Side-chain recognition between a nanobody and a mycobacterial secretion protein

The target was a secretion protein from the Mycobacteriaceae, with this sequence: MLSEINATRAASGCGPVAPNPQLTASAARHANDMLRSGVQAHTGSDGSSVVQRVTDAGYTSFEDLGEIVFWANGPGGSPAAAVNWWMNSPGHRAVITDCGMTDAGFSAVRSGSMLTVAGDFAKR

The binder was a 116-residue nanobody, which began as: QLQLVESGGGLVQAGGSLRLSCTASGSTYSMGWFRQGPGKEREFVAVINVSSGMTYYVDSVKGRFTISRDNAKNTLYLQMNSLKSEDTAVYYCAATKDEEAIKFYWGKGTRVTVSS

In silico complex, binder last:
Amino acid sequence: MLSEINATRAASGCGPVAPNPQLTASAARHANDMLRSGVQAHTGSDGSSVVQRVTDAGYTSFEDLGEIVFWANGPGGSPAAAVNWWMNSPGHRAVITDCGMTDAGFSAVRSGSMLTVAGDFAKR
Amino acid sequence: QLQLVESGGGLVQAGGSLRLSCTASGSTYSMGWFRQGPGKEREFVAVINVSSGMTYYVDSVKGRFTISRDNAKNTLYLQMNSLKSEDTAVYYCAATKDEEAIKFYWGKGTRVTVSS
Repeated sequence: MLSEINATRAASGCGPVAPNPQLTASAARHANDMLRSGVQAHTGSDGSSVVQRVTDAGYTSFEDLGEIVFWANGPGGSPAAAVNWWMNSPGHRAVITDCGMTDAGFSAVRSGSMLTVAGDFAKR
Repeated sequence: QLQLVESGGGLVQAGGSLRLSCTASGSTYSMGWFRQGPGKEREFVAVINVSSGMTYYVDSVKGRFTISRDNAKNTLYLQMNSLKSEDTAVYYCAATKDEEAIKFYWGKGTRVTVSS
């Protein structure tokens, strides 16, 4: 996932985002929440925003933040499908190609045929 | 496209209070405040999720600052009490659109100066 994201960023004239374990933990929380709750949205089932999830994970010093999500049920769901869909969605692509972002974390989780994915981006 | 207009900044003595306002031109998913002090990086202050009403604050302002929103006016507020000199900053309204991806949009800022 990260290498494809950074290839798209480079094609848009941006520097790469570095993987960050705290942003990865924040993404994992939300991907698992979407998977368990069945609610596919940026607001967590507990009412949390991406800011709360990122800061709860210990990532507390940042100038900017962004989030992208994906869900699929059935054989077409994969991390690669998520990246492809994001690259072809103007709103998601705008997050990916924000050149100010310095760090990111991604999590893809599966239960049965259901896949959920979250990606959190930040400017440190 | 999403326009954010802040107001309410000014000069205030330490221990004093100010209320900042921010009006958004369109639908929002979340709204919040960031600030940039002299010679410092922009930092998060507070956020409110529009749909859930859930709020979150940076530790340095908890108990002193209150974020709130008037949904009918599409207006965000920050009530700042017990102001300290370290609260001196340009305060930026930030918002995300009610859409599939989260990206912050920024106002031009309003200056708050806290004198000792």

The site on the target comprised a loop around H42 and T43, a helix bearing V51, Q52 and T55, a strand following F62, and a second helix around H92. Residues are numbered sequentially along each chain, not by an antibody scheme. Every structure and binding outcome described here was computed, and none was measured.

In the starting model, binder Y29 lay against the loop and Y56 against the first helix. Binder I102, F104 and W106 lined the strand, while E100 and K103 reached toward the second helix. Each variant was compared with the baseline, the best design up to that point.

With the swap F104L, predicted affinity fell far below the baseline. The binder's phenylalanine had rested on target V51 and L65, a hydrophobic patch between helix and strand. The variant could not be placed reliably on the target, so its contacts were unknown, but leucine may have been too small to span the patch.

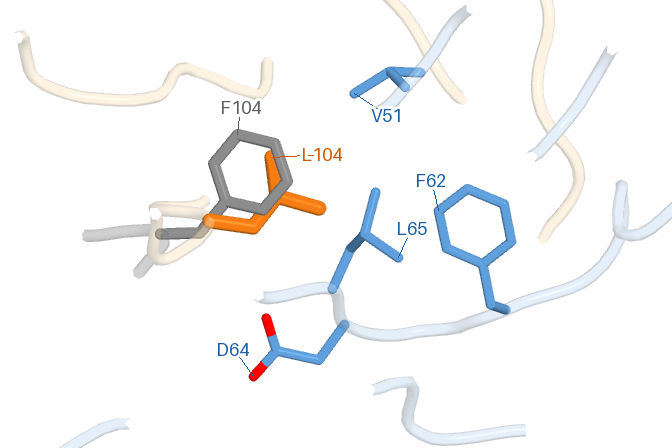
F104L beside target V51, F62, D64 and L65, with the old side chain in gray, the new one in orange and target residues in blue. Dashes in these pictures mark polar contacts in a single prediction; a bond that most other predictions lack is treated as absent in the text.

E100G and K103T together were predicted to weaken binding severely. Binder E100 had hydrogen-bonded to target S89 and, through its backbone, to H42 and H92, while K103 had formed a salt bridge with target D98. No dependable complex emerged for the variant, and the loss could not be assigned to either swap alone.

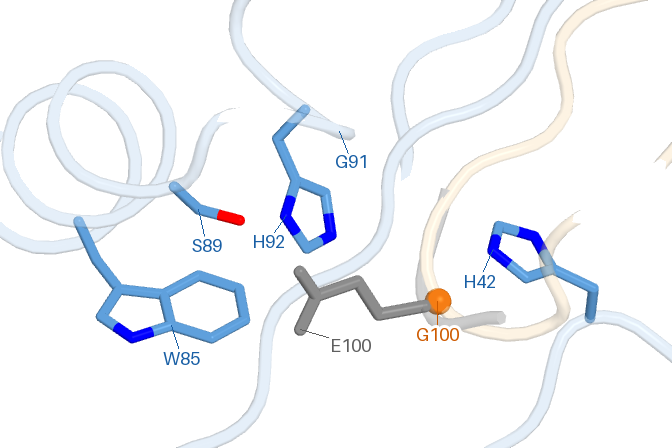
E100G with target H42, W85, S89, G91 and H92.

According to the structural model, Y56G greatly decreased binding. The tyrosine had lain across target Q52 and T55 and hydrogen-bonded to the latter. Glycine has no side chain to cover that helix face, which probably explained the result, although the variant's position on the target was uncertain.

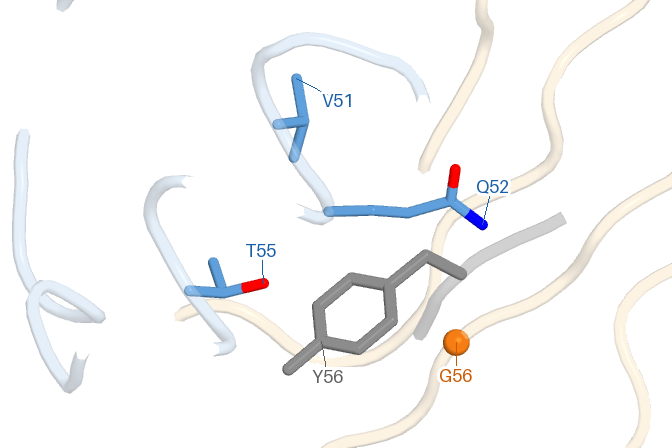
Y56G with target V51, Q52 and T55.

Once N49M was introduced, binding was expected to increase. The asparagine had only grazed target T43, G47 and S49, whereas methionine settled against S49. A longer side chain seemed better able to reach this loop, and M49 entered the baseline.

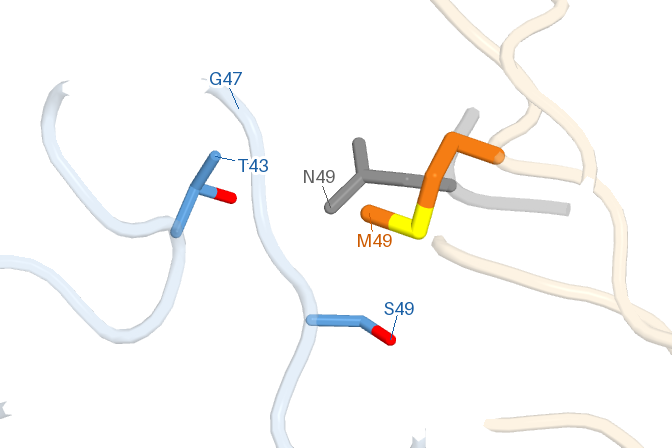
N49M with target T43, G47 and S49.

For E100I combined with I102R, computed affinity was sharply diminished. Binder I102 had nestled against target H42 and E67 and paired with E67 backbone to backbone. The swaps put a charge in that close-fitting position and removed the polar side chain of binder E100 from beside target S89. Either could have been harmful, and the model gave no trustworthy arrangement to inspect.

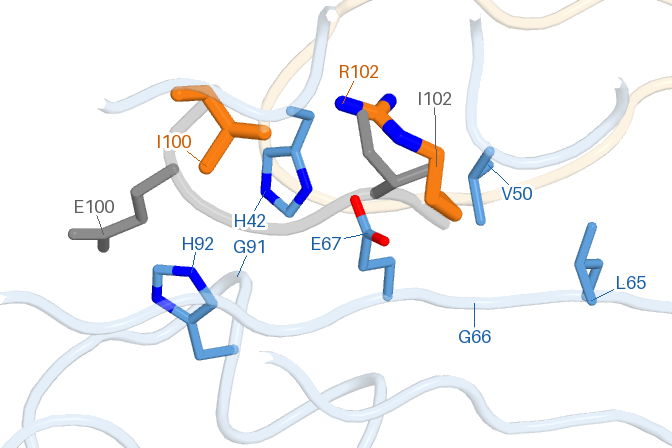
E100I and I102R with target H42, V50, L65, G66, E67, G91 and H92.

M49E and T96S together were predicted to improve binding greatly. Glutamate kept the contact with target S49 and added a hydrogen bond to T43, apparently combining the reach of methionine with a good acceptor at its tip. Neither threonine nor serine at binder position 96 touched the target consistently. Binder Y29 also gained packing against target H42, and both swaps were carried forward.

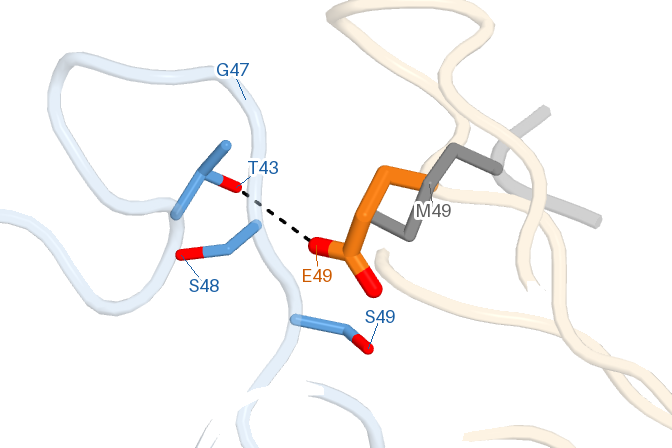
M49E with target T43, G47, S48 and S49.

In the model, the reversal E49M decreased binding by a wide margin. Methionine still leaned on target S49, but the hydrogen bond to T43 was gone. Because binder S96 remained in place, this variant isolated the value of the glutamate and suggested that the loop favored a polar partner over packing alone. E49 stayed.

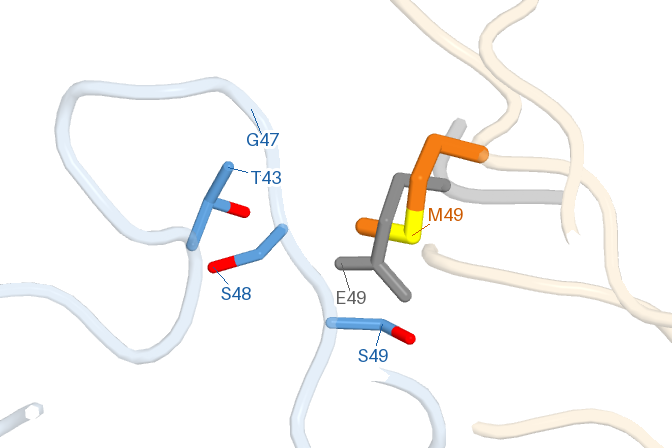
E49M with target T43, G47, S48 and S49.

With Y56R in place, binding was expected to drop far below the baseline. Arginine retained contact with target Q52 but neither covered T55 nor hydrogen-bonded to it. Contacts shifted elsewhere too: binder F44 met target T55, while binder Y29 lost its packing on H42. A flexible, charged chain appeared to be a poor substitute for a flat ring on this helix.

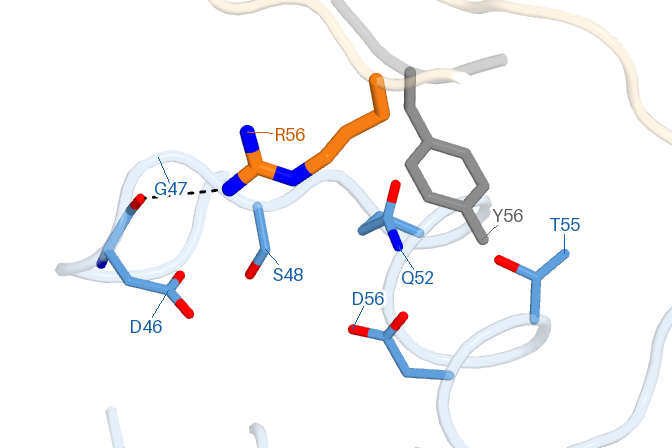
Y56R with target D46, G47, S48, Q52, T55 and D56.

After Y29A, predicted affinity was lower than the baseline. The tyrosine had rested against target H42 and hydrogen-bonded to T43 and to the backbone of both residues. Alanine made no lasting contact, presumably because it lacks both the ring and the hydroxyl. New contacts from binder Y56 to target D56 and from binder W106 to target E63 did not compensate.

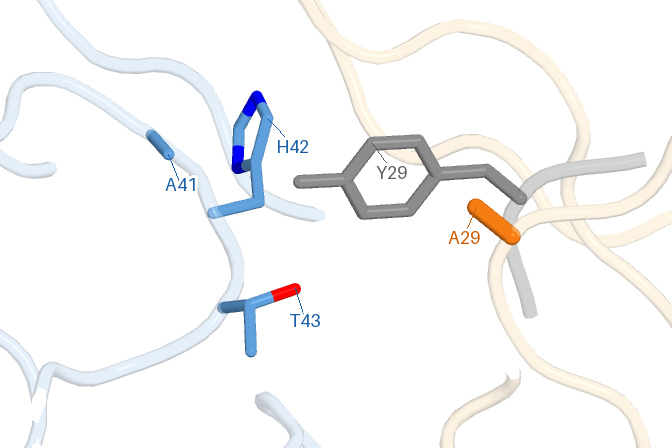
Y29A with target A41, H42 and T43.

S51G paired with E99L was predicted to weaken binding. Glycine gave up the serine's faint contact with target T43, and leucine just brushed target H42, where the glutamate had had no regular partner. These marginal changes did not explain the loss or show which swap caused it.

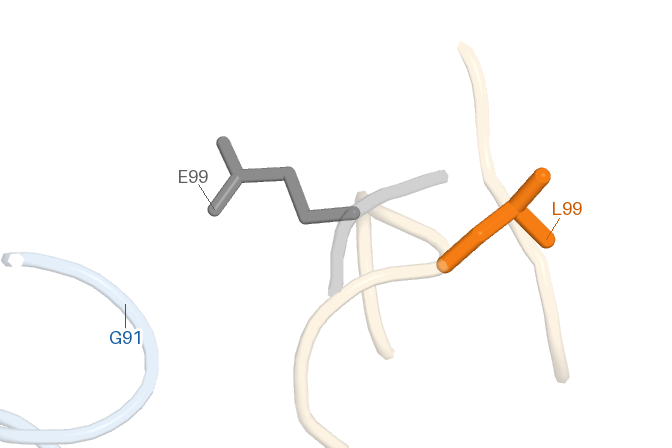
E99L with target G91.

According to the model, E99N increased binding. Unlike the glutamate, asparagine lay against target A41 and formed hydrogen bonds with H42 that involved the backbone of each residue. Its short, neutral amide can both donate and accept hydrogen bonds, which plausibly suited the exposed backbone of the loop. N99 joined E49 and S96 in the baseline.

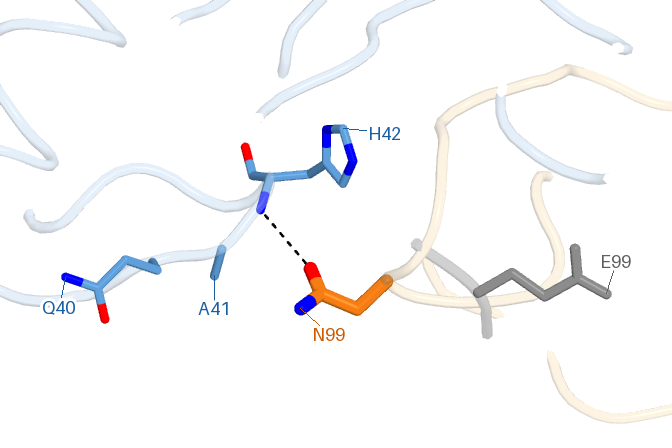
E99N with target Q40, A41 and H42, the old binder laid onto the new pose.

Once S51T was made, binding was expected to decrease. Serine and threonine each only skimmed target T43, so the contacts offered no explanation. The branched side chain may have sat less comfortably in the binder's own loop, and serine was kept.

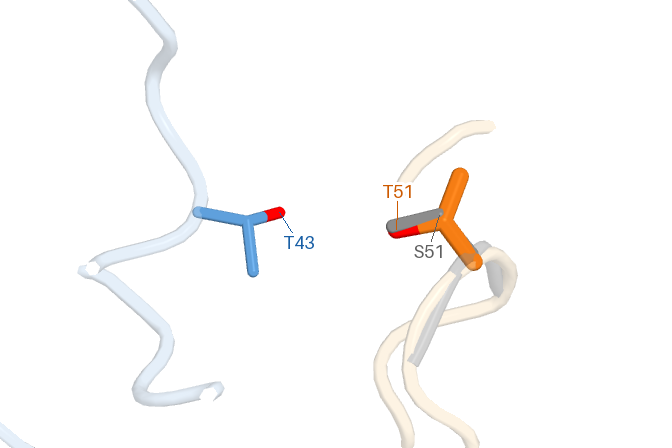
S51T with target T43.

With S52N, computed affinity stayed about level. The serine had touched target G47 and hydrogen-bonded to its backbone, whereas asparagine made only glancing contact with T43 and G47. The hydrogen bond from binder Y56 to target T55 also disappeared. These bonds therefore seemed dispensable, but the swap offered no advantage and was not retained.

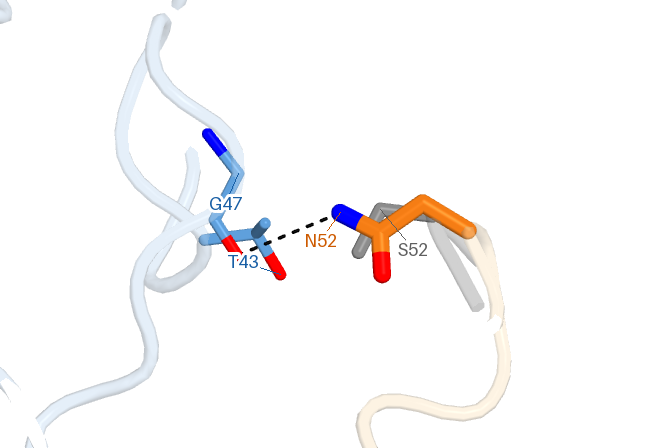
S52N with target T43 and G47.

Y56T was predicted to weaken binding. Threonine touched target V51, Q52 and T55 and hydrogen-bonded to Q52 in place of T55. Across the interface, however, binder N99 lost contacts with target A41 and the H42 backbone, and binder E100 lost its bond to S89. Bringing a short side chain up to the helix may have shifted the whole nanobody. Together with the glycine and arginine variants, this suggested that the size and shape of the ring mattered.

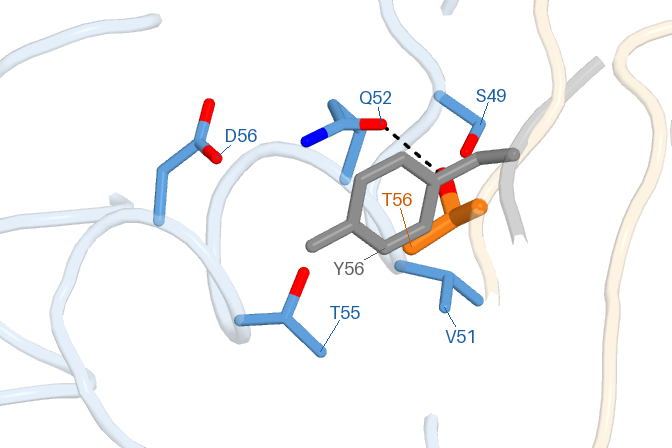
Y56T with target S49, V51, Q52, T55 and D56.

In the structural model, M54Y left binding essentially unaffected. Both side chains rested on target G47, a surface that apparently accepted either shape. Binder N99 gained a hydrogen bond to the backbone of target Q40, while binder S52 and Y56 lost theirs to G47 and T55, respectively. The baseline kept its methionine.

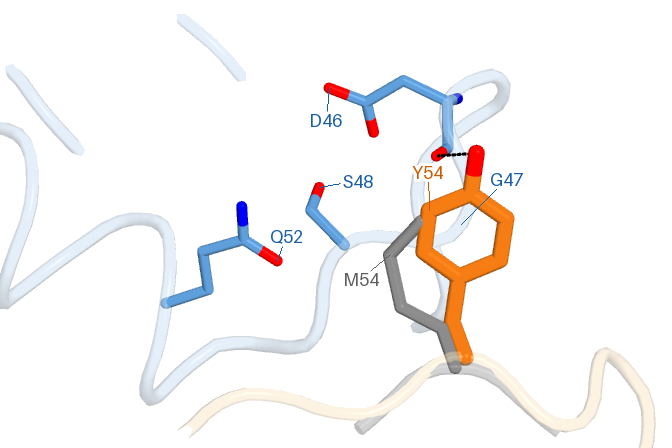
M54Y with target D46, G47, S48 and Q52.

When E100G was considered alone, binding was expected to decrease. Glycine preserved the hydrogen bonds from the binder backbone to target H42 and H92, but lost those to S89 and the G91 backbone, along with the packing on H92. The neighboring binder residue N99 also let go of target A41 and H42. The glutamate probably anchored this binder loop at the start of the target helix, where a negative charge is often favorable.

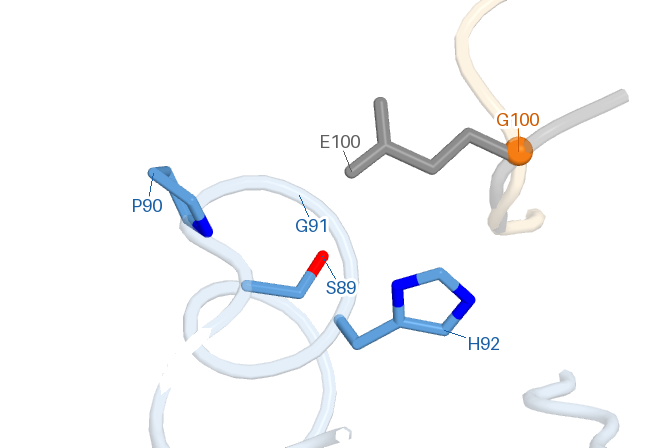
E100G with target S89, P90, G91 and H92.

For F104L, repeated on the current baseline, predicted affinity was diminished. This time the complex could be modelled, and leucine scarcely reached target D64 and L65 and had no contact with V51. Binder I102 gained contact with target G66 without making up the difference. The result supported the inference that this patch needed the larger ring.

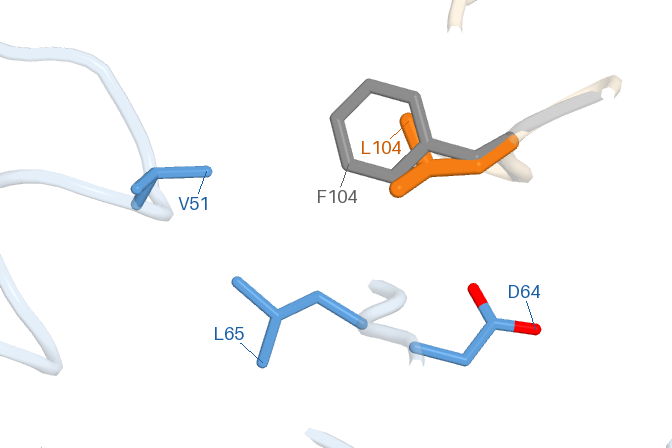
F104L with target V51, D64 and L65.

E49M and E100G together were predicted to weaken binding greatly. Methionine kept its contact with target S49 but lost the hydrogen bond to T43, and glycine retained only its backbone bonds to target H42 and H92. Each swap had been unfavorable alone, and their combination removed polar contacts from separate parts of the site. Neither was adopted.

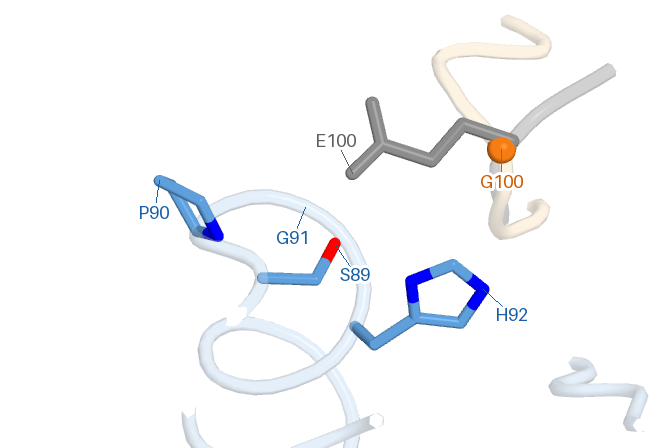
E100G in the double variant, with target S89, P90, G91 and H92.

The best design overall differed from the start by N49E, T96S and E99N. It was predicted to bind far better than the starting nanobody, and its interface was modelled with confidence.

Its sequence was: QLQLVESGGGLVQAGGSLRLSCTASGSTYSMGWFRQGPGKEREFVAVIEVSSGMTYYVDSVKGRFTISRDNAKNTLYLQMNSLKSEDTAVYYCAASKDNEAIKFYWGKGTRVTVSS

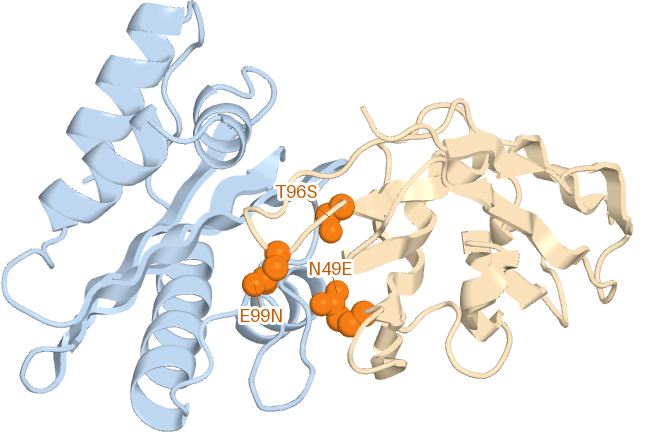
The whole final complex, with the target in pale blue, the binder in pale orange and the side chains that differ from the start as orange spheres.

The predictions favored a binder that met the target loop from A41 to S49 with well-placed polar groups. These were a glutamate at binder position 49 to hydrogen-bond with target T43, an asparagine at 99 beside target A41 and H42, and a tyrosine at 29 to cover H42 and bond with T43. A further glutamate at binder position 100 suited the start of the helix around target S89, G91 and H92.

Elsewhere the predictions favored aromatic rings, with binder Y56 across target Q52 and T55, and F104 spanning target V51 and L65. Binder I102 paired with the target strand and K103 bridged to target D98, although neither was varied alone, and the separate contribution of binder S96 was likewise unresolved. Binder positions 52 and 54 tolerated the swaps tried, while 51 preferred serine to threonine. The changes to avoid, on this computed evidence, were replacing the rings at binder positions 29, 56 and 104 with smaller side chains, placing arginine at 56, and removing the carboxylates at 49 and 100.